# Substitutions in a helical minibinder against a cofactor biosynthesis protein

The target was a dinitrogenase iron-molybdenum cofactor biosynthesis domain-containing protein from Coriobacteriia, and the sequence used may represent one domain of it.

Target sequence: MYLPVIRRSPMRIAIPVETDQGLDAPRSGHFGHAAYFTIATVEDGAVTSVESVKNVEHDECGCGGVIQHALDQNIDAIIATGMGMPPYSRFTAGGVAVYAERETPIAGDVLKKFLAGDVEPMDPNAACRH

The binding site included a largely nonpolar patch formed by the target's strand residues Met11, Ala97 and Tyr99 and helix residues Phe114 and Leu115. Loops supplied polar groups, including Arg8, Ser9, Asp44 and Asp76, and another helix contributed Thr92 and Ala93. The binder, 87 residues long, met this surface with two helices.

Starting binder sequence: MSRRERERREEIELLETLMRMLRMMMRAARELLRQLERQMRALARMGGAGAAELREVTGLYRNLLAKYRRHRRELRSAQAEMREVKA

This is the structural model for those sequences.
Amino acid sequence: MYLPVIRRSPMRIAIPVETDQGLDAPRSGHFGHAAYFTIATVEDGAVTSVESVKNVEHDECGCGGVIQHALDQNIDAIIATGMGMPPYSRFTAGGVAVYAERETPIAGDVLKKFLAGDVEPMDPNAACRH
Amino acid sequence: MSRRERERREEIELLETLMRMLRMMMRAARELLRQLERQMRALARMGGAGAAELREVTGLYRNLLAKYRRHRRELRSAQAEMREVKA
């Protein structure tokens, strides 16, 4: 049986985390104070690489530098526990889909949940609650 | 179960995951495009006071629309591939 190659759009998914343990890393409660981002690359439905990207220091202009640093990683989506409206607006204006998931403590487990379609997009109204 | 049958099932699962992700990203992009369209209309009503921001937002809109259209093409390709695998 013939299957054409369909690797046309690798997708990069960012998950704010506390360590450089990739998919084993514990998720951060706040993307702006996360020590790292775990970035998973998904190609043709499979995870093909995982990176740990050290976050920038939060001490300059609050989360603005953290948001730009994440955008510079050329990500397609971010799976956070929550965020306020200003960062939500910055990510969405940059073309990044924002998802919220609060129950799952480990990056790899939330990524699996996301790939199964079990993580909802963040509601803009809910973004204002945190 | 034979090696060929197992390989076909794995290919189907990967295609299902790919199509699911493409649909999710297209849904997210459609919602963002609607938000940007509203912002563009509001900025246009401001006239010159909103012109610089309107240019910036229009650029973001075009980039996101191109991304949406790329995902749509890839979804159509994945659907065709699924039909071939199941035939």
């Amino acid at each position: 049986m013939y299957l054409p190659v369909i690797r046309r759009s690798p997708m990069r998914i960012a998950i704010p985390v506390e360590t450089d343990q990739g998919l084993d890393a514990p998720r951060s409660g706040h993307f702006g104070h996360a020590a790292y981002f775990t970035i998973a690359t998904v190609e043709d439905g499979a995870v093909t690489s995982v990176e740990s990207v050290k976050n920038v220091e939060h001490d300059e202009c609050g989360c603005g530098g953290v948001i730009q640093h994440a955008l510079d990683q050329n990500i397609d989506a971010i799976i956070a526990t929550g965020m306020g409206m200003p960062p939500y607006s910055r990510f969405t204006a940059g073309g990044v889909a924002v998802y919220a998931e609060r129950e799952t403590p480990i990056a790899g487990d939330v990524l699996k949940k996301f790939l199964a379609g079990d993580v909802e997009p963040m509601d803009p109204n809910a973004a204002c609650r945190h | 179960m034979s090696r060929r049958e197992r390989e076909r099932r794995e290919e189907i699962e990967l295609l299902e995951t790919l199509m699911r992700m493409l649909r999710m990203m297209m849904r997210a992009a459609r919602e963002l495009l609607r938000q940007l369209e509203r912002q563009m209309r509001a900025l246009a009503r401001m006239g010159g006071a909103g012109a610089a921001e309107l240019r910036e937002v229009t650029g973001l809109y075009r980039n996101l629309l191109a991304k949406y259209r790329r995902h749509r093409r890839e979804l159509r390709s994945a659907q065709a591939e699924m039909r071939e695998v199941k035939a």

The structures and outcomes described here were all computed, and none was measured. Each design was made from the running best, initially the starting binder, and compared with it. Every substitution was in the binder.

## 1. Arg20→Ala + Met25→Ala

In the binder's first helix, Arg20 hydrogen-bonded to the backbone of target Leu115 and rested against Ala116 and Gly117, while Met25 lay against target Met11 and Asp76. The pair of substitutions was predicted to be severely damaging and was dropped. No reliable bound arrangement emerged. Alanine probably left both surfaces uncovered, though the two losses could not be separated.

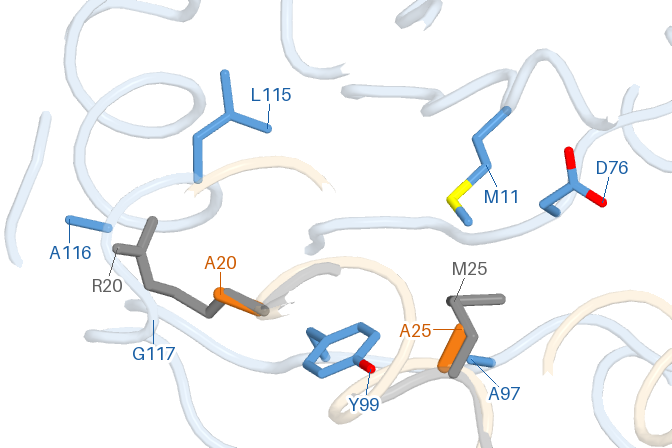
Arg20→Ala + Met25→Ala overlaid on the earlier pose, with old side chains gray, new ones orange, and target residues, including Met11, Asp76 and Leu115, blue. Here and below, any dashes link polar atoms that lie close in one sampled model; some don't hold up in repeat predictions, and the text doesn't count them.

## 2. Leu18→Tyr + Arg70→Val

Binder Leu18 touched target Asp44, and Arg70, on the binder's second helix, hydrogen-bonded to target Ser9. This design underperformed the starting binder in silico and was set aside. Its placement on the target was uncertain. Valine's side chain cannot form a hydrogen bond, and tyrosine may have crowded the target loop, so either could have been responsible.

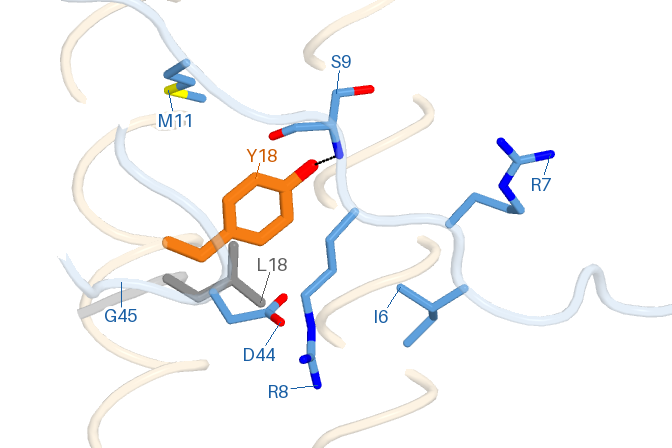
Leu18→Tyr near target Arg8, Met11 and Asp44.

## 3. Arg20→Tyr + Leu32→His

Binder Arg20 engaged the backbone of target Leu115, while Leu32, farther along the first helix, sat against target Thr92. Predicted affinity decreased sharply, and neither substitution was kept. With no trustworthy pose to inspect, one plausible reading was that a rigid tyrosine could not reproduce arginine's flexible reach to the backbone. Histidine's share remained unknown.

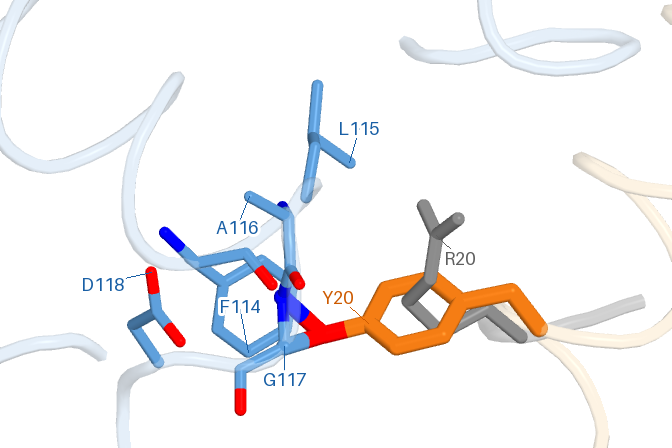
Arg20→Tyr beside target Leu115, Ala116 and Gly117.

## 4. Arg20→Tyr + Ser77→Thr

The same replacement of Arg20, the partner of target Leu115, was paired with a change at binder Ser77, which only grazed target Ile6. The design underperformed badly in silico and was discarded. It had no dependable pose. Tyrosine at position 20 was common to two large losses, making it the leading suspect, although it was never tested alone.

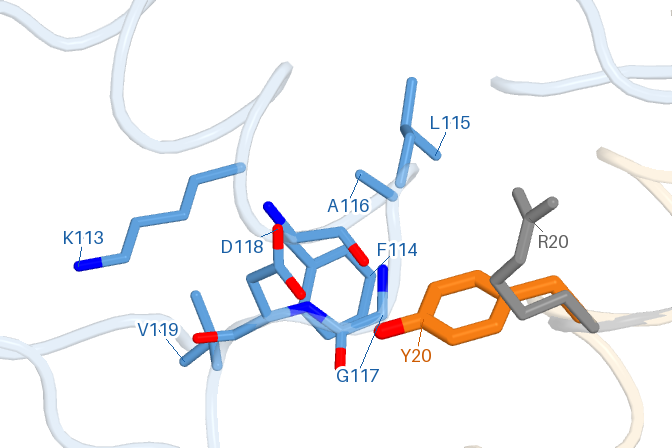
Arg20→Tyr overlaid on the earlier pose, with target residues Lys113 through Val119.

## 5. Lys67→Arg

Lys67, on the binder's second helix, formed a salt bridge with target Asp76 and a hydrogen bond to the backbone of target Gly95. Arginine was predicted to be damaging, so lysine stayed. The new contacts could not be assigned. Because the positive charge was preserved, geometry probably mattered: lysine's compact amino group may have fitted between these partners better than a broad guanidinium group.

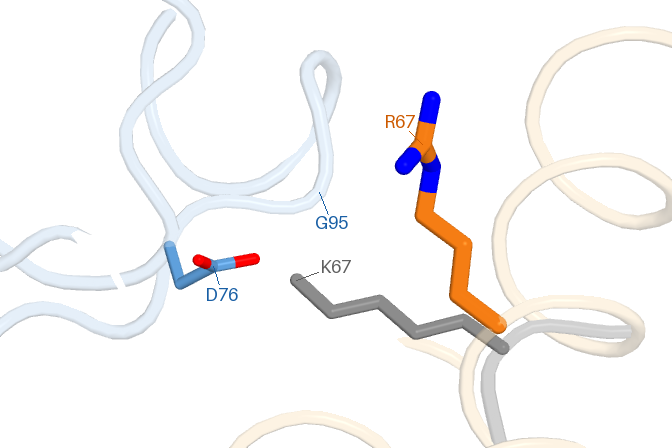
Lys67→Arg overlaid on the earlier pose, with target Asp76 and Gly95.

## 6. Arg8→Tyr + Ala28→Asn

The binder's own Arg8 had no consistent contact with the target, and its Ala28 lightly brushed target Ala97 and Tyr99. Predicted affinity decreased, leaving the running best unchanged. The bound position was unclear. Asparagine may have been too large or polar beside the target strand, but an effect of the tyrosine could not be excluded.

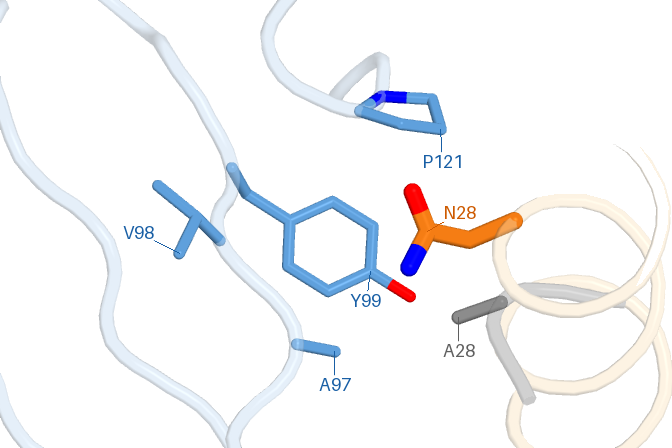
Ala28→Asn near target Ala97, Val98 and Tyr99.

## 7. Arg20→Ile + Met25→Leu

Binder Arg20 contacted target Leu115 through Gly117, and binder Met25 met target Met11 and Asp76. Together the substitutions were predicted to be damaging, and the design was dropped. No convincing pose was obtained. Like alanine and tyrosine, isoleucine lacks arginine's long, charged hydrogen-bond donor, which offered a consistent explanation. The leucine's own effect was not isolated.

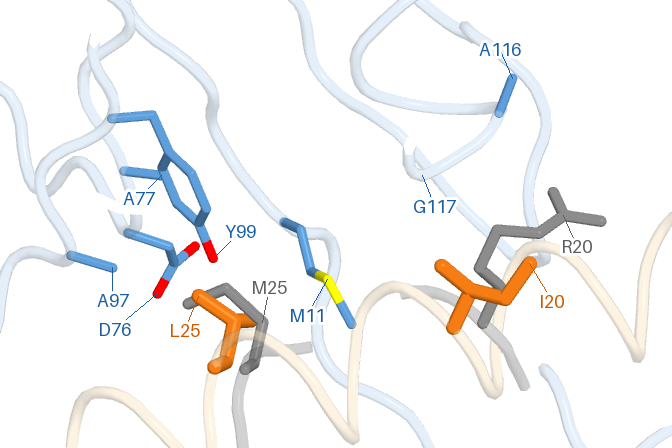
Arg20→Ile + Met25→Leu with target Met11, Asp76, Ala116 and Gly117.

## 8. Leu14→Ser

Leu14, in the binder's first helix, leaned on target Ala46. The serine variant underperformed in silico, so leucine was retained. Although the pose was unresolved, the single substitution suggested that this position mattered. A small polar side chain probably could not cover the target's methyl group, and serine also favors helices less than leucine does.

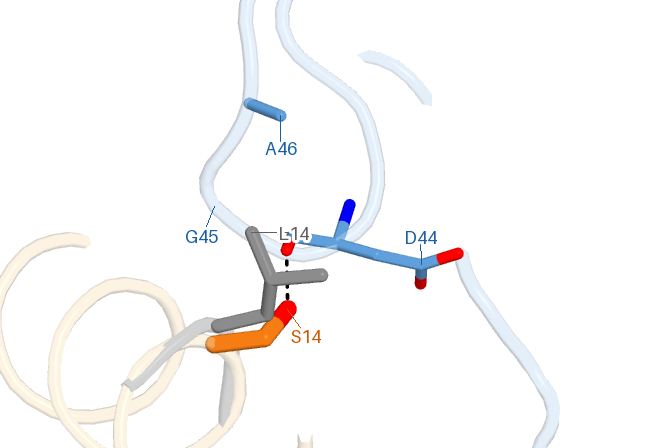
Leu14→Ser beside target Asp44, Gly45 and Ala46.

## 9. Leu32→Thr

Binder Leu32 rested against Thr92 in a target helix. With threonine there, predicted affinity increased greatly, and this design became the running best.

Thr32 still touched target Thr92, and contacts appeared elsewhere: binder Met25 reached target Tyr99, and binder Ala28 settled against target Ala97. A side chain smaller than leucine, or the histidine tried earlier, may have let the first helix sit more snugly against the target strand.

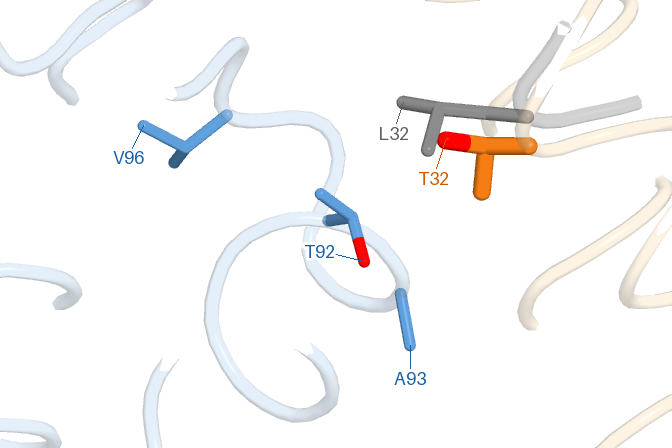
Leu32→Thr with target Thr92, Ala93 and Val96.

## 10. Lys67→Glu + Glu81→Gly

In the running best, binder Lys67 paired with target Asp76 and bonded to the Gly95 backbone, while binder Glu81 formed a salt bridge with target Arg8. The combination was predicted to be highly damaging and was not kept. It could not be placed reliably. Both salt-bridging side chains were gone; the new glutamate likely repelled Asp76, and glycine may also have loosened the helix.

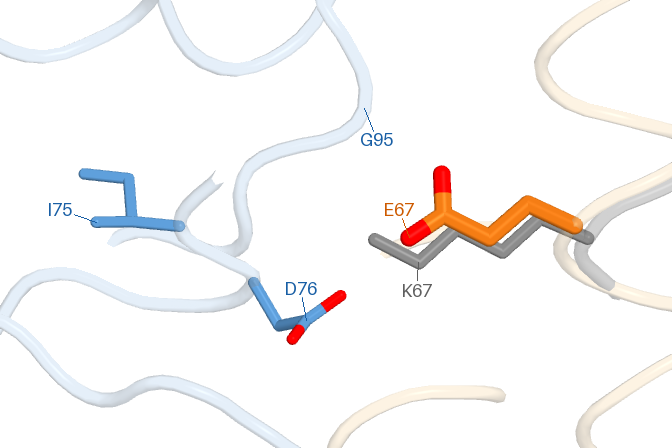
Lys67→Glu overlaid on the earlier pose, with target Ile75, Asp76 and Gly95.

## 11. Leu18→Gln + Glu74→Tyr

Binder Leu18 lay against target Arg8 and Asp44. Binder Glu74 also touched that arginine and hydrogen-bonded to the backbone and side chain of target Ser9. Predicted affinity decreased steeply, and both original residues stayed. No clear pose remained. Glutamine may have weakened nonpolar packing, or tyrosine may have been too bulky and rigid beside the target loop.

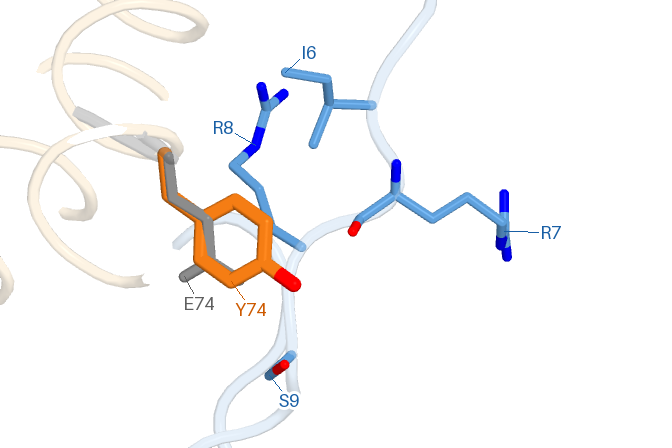
Glu74→Tyr overlaid on the earlier pose, with target Ile6, Arg7, Arg8 and Ser9.

## 12. Met25→Leu + His71→Tyr

Binder Met25 contacted target Met11, Ala97 and Tyr99, whereas binder His71 scarcely reached Met11. This design outperformed the running best in silico, so both substitutions were carried forward with Thr32.

Leu25 sat against target Met11 and Asp76, and Tyr71 made a hydrogen bond to Asp76. Tyrosine's hydroxyl is a good donor for a carboxylate and plausibly helped, though neither substitution could take sole credit. The result also made Ile20 the likelier problem in design 7.

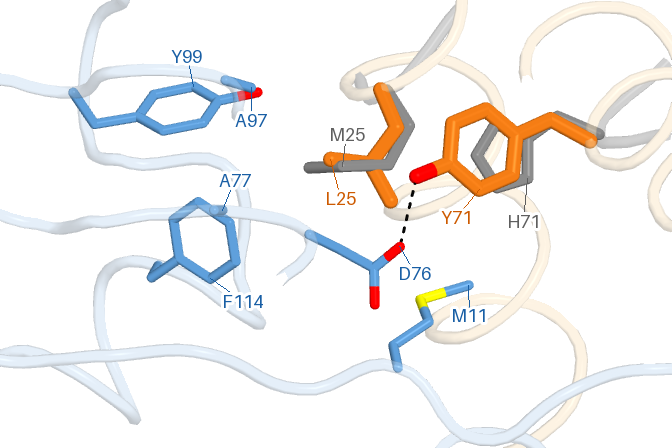
Met25→Leu + His71→Tyr with target Met11, Asp76, Ala97 and Tyr99.

## 13. Arg73→Val

Arg73, on the binder's second helix, made only glancing contact with target Ile6. Valine was predicted to be tolerated, with no clear gain, and was not adopted. It did nestle against Ile6, a natural nonpolar pairing. That contact may have counted for little because Ile6 lay in a potentially mobile loop near the start of the target chain.

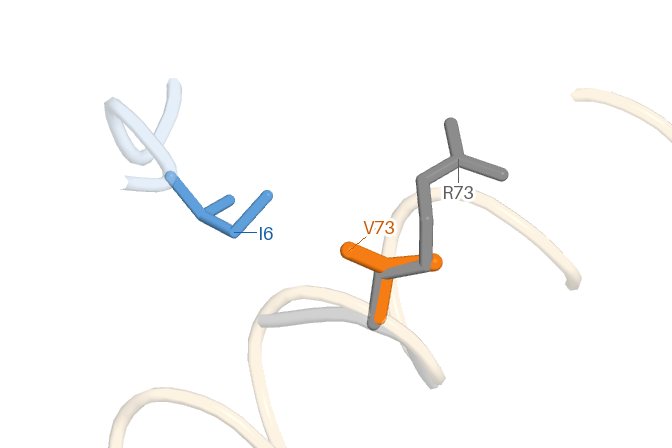
Arg73→Val next to target Ile6.

## 14. Leu14→Gln + Arg70→Gly

Binder Leu14 covered target Ala46, while binder Arg70 by now only skimmed target Ser9 and Asp76. Predicted affinity decreased, and the running best stood. Gln14 lost the Ala46 contact and merely brushed target Asp44 and Gly45; Gly70 had no stable partner. As with serine, a polar residue at position 14 seemed a poor replacement for leucine, although glycine could also have destabilized the second helix.

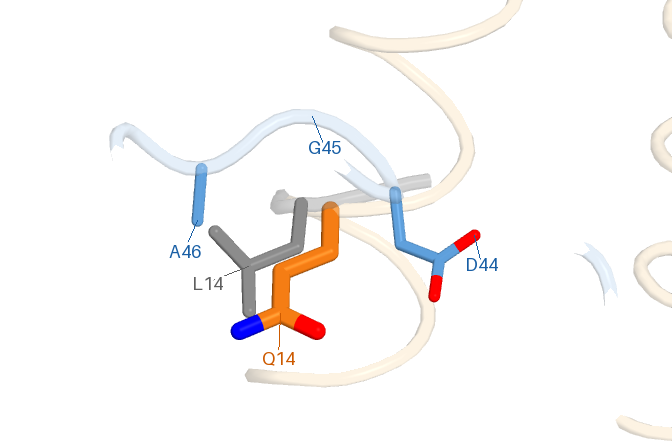
Leu14→Gln beside target Asp44, Gly45 and Ala46.

## 15. Leu60→Ala + Glu74→Met

Binder Leu60 met target Ala93, and binder Glu74 touched target Arg8 while bonding to the Ser9 backbone. Predicted affinity was essentially unchanged, so the pair was not carried forward.

Ala60 hardly reached Ala93. Met74 gave up the hydrogen bond but lay against target Arg8, Ser9 and Met11. Binder Met24, Tyr71 and Ser77 gained packing with target Gly117, Asp76 and Arg8, respectively. These gains may have balanced the losses.

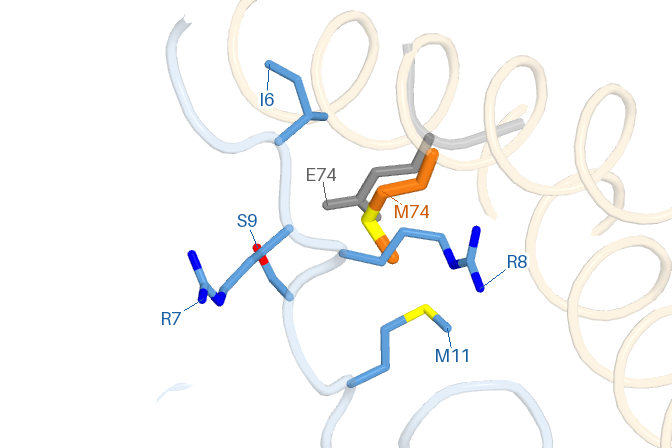
Glu74→Met with target Arg8, Ser9 and Met11.

## 16. Leu22→Val

Leu22 was one of several first-helix binder residues surrounding target Met11. The substitution was predicted to be tolerated but no better, and leucine remained. The shorter valine kept only a faint contact with Met11, and binder Met21 lost target Leu115. In possible compensation, binder Tyr71 reached Met11, while binder Lys67 added a hydrogen bond to the backbone of target Ile75 and packed against Gly95.

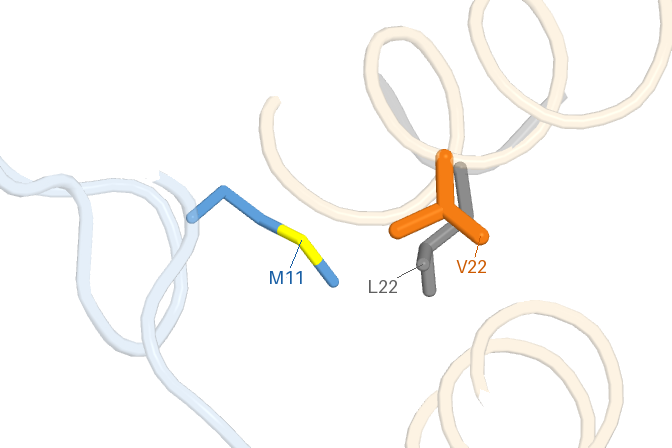
Leu22→Val next to target Met11.

## 17. Met21→Val + Glu74→Asp

Binder Met21 sat among target Met11, Ile13, Phe114 and Leu115, and binder Glu74 contacted target Arg8 and the Ser9 backbone. Shortening both was predicted to be advantageous, and this design became the running best.

Val21 kept all those neighbors except Ile13, and Asp74 preserved glutamate's contacts. Binder Met24 gained a hydrogen bond from its backbone to target Tyr99 and a contact with Gly117, while binder Lys67 bonded to the backbone of target Ile75. Shorter side chains may have allowed closer seating, but their separate contributions were unknown.

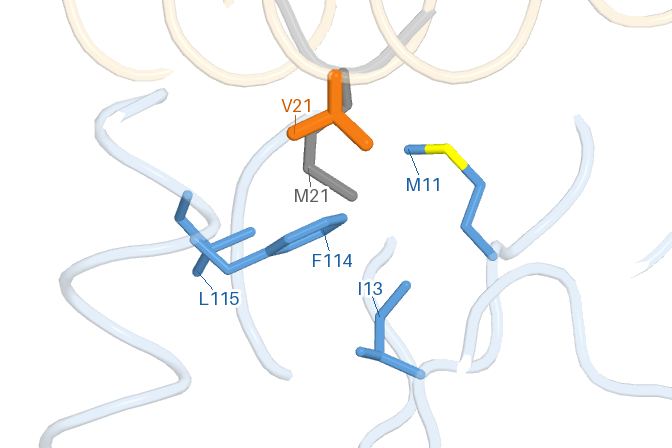
Met21→Val among target Met11, Ile13, Phe114 and Leu115.

## 18. Leu18→His + Leu25→Tyr

Binder Leu18 rested on target Arg8 and Asp44, and binder Leu25 on target Met11 and Asp76. The design underperformed by a wide margin in silico and was discarded. Its binding arrangement was uncertain. Tyrosine may have overfilled a space that accommodated methionine or leucine. Histidine was also suspect, since every replacement of Leu18 had accompanied a loss.

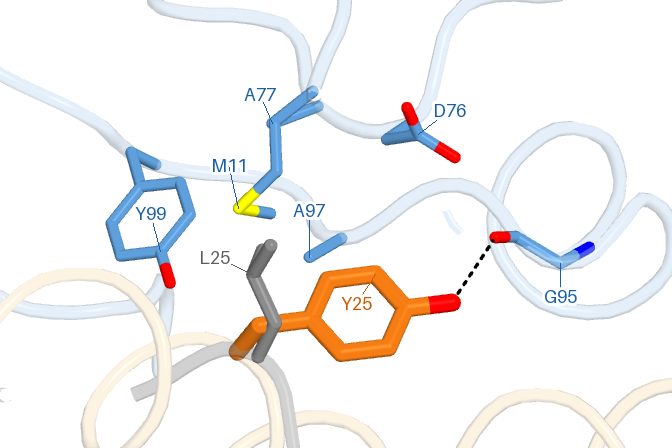
Leu25→Tyr with target Met11, Asp76, Ala97 and Tyr99.

## The overall best design

Design 17 was the overall best and greatly outperformed the starting binder in silico. It carried Met21→Val + Met25→Leu + Leu32→Thr + His71→Tyr + Glu74→Asp, and its interface was predicted with confidence.

Final binder sequence: MSRRERERREEIELLETLMRVLRMLMRAARETLRQLERQMRALARMGGAGAAELREVTGLYRNLLAKYRRYRRDLRSAQAEMREVKA

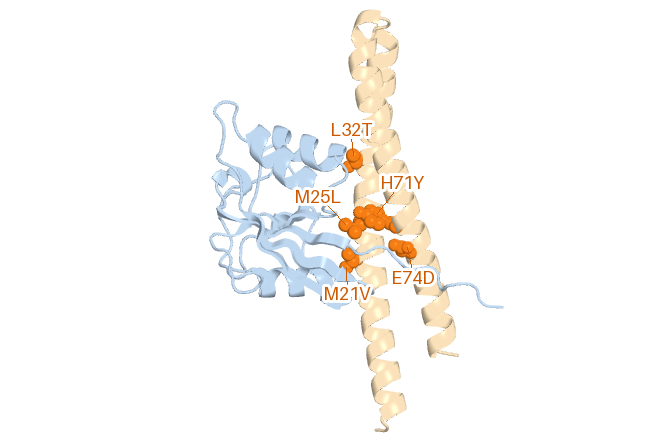
The whole final complex, with the target pale blue, the binder pale orange, and side chains that differ from the start as orange spheres.

## What this target wants from a binder

On the binder's first helix, the predictions favored moderately sized nonpolar side chains: Val21, Leu22 and Leu25 around target Met11, with Leu14 over target Ala46 and Leu18 beside target Arg8 and Asp44. Binder Met24, never varied, covered target Tyr99 and Phe114. Arginine was preferred at position 20, where it reached the backbone of target Leu115. Small residues appeared to suit positions 28 and 32, and Thr32 gave the only gain traceable to a single substitution.

On the second helix, the predictions favored well-placed polar groups. Binder Lys67 and Tyr71 engaged target Asp76, while binder Asp74, Ser77 and Glu81 met the target loop containing Arg8 and Ser9. There was some latitude at binder positions 22 and 73, and for Ala60 together with Met74.

The predictions argued against polar residues at position 14 and against replacing Lys67, even with arginine. Less directly, because the substitutions came in pairs, they disfavored replacing Leu18 or Arg20, alanine or tyrosine at position 25, asparagine at 28, tyrosine at 74, and glycine within the second helix.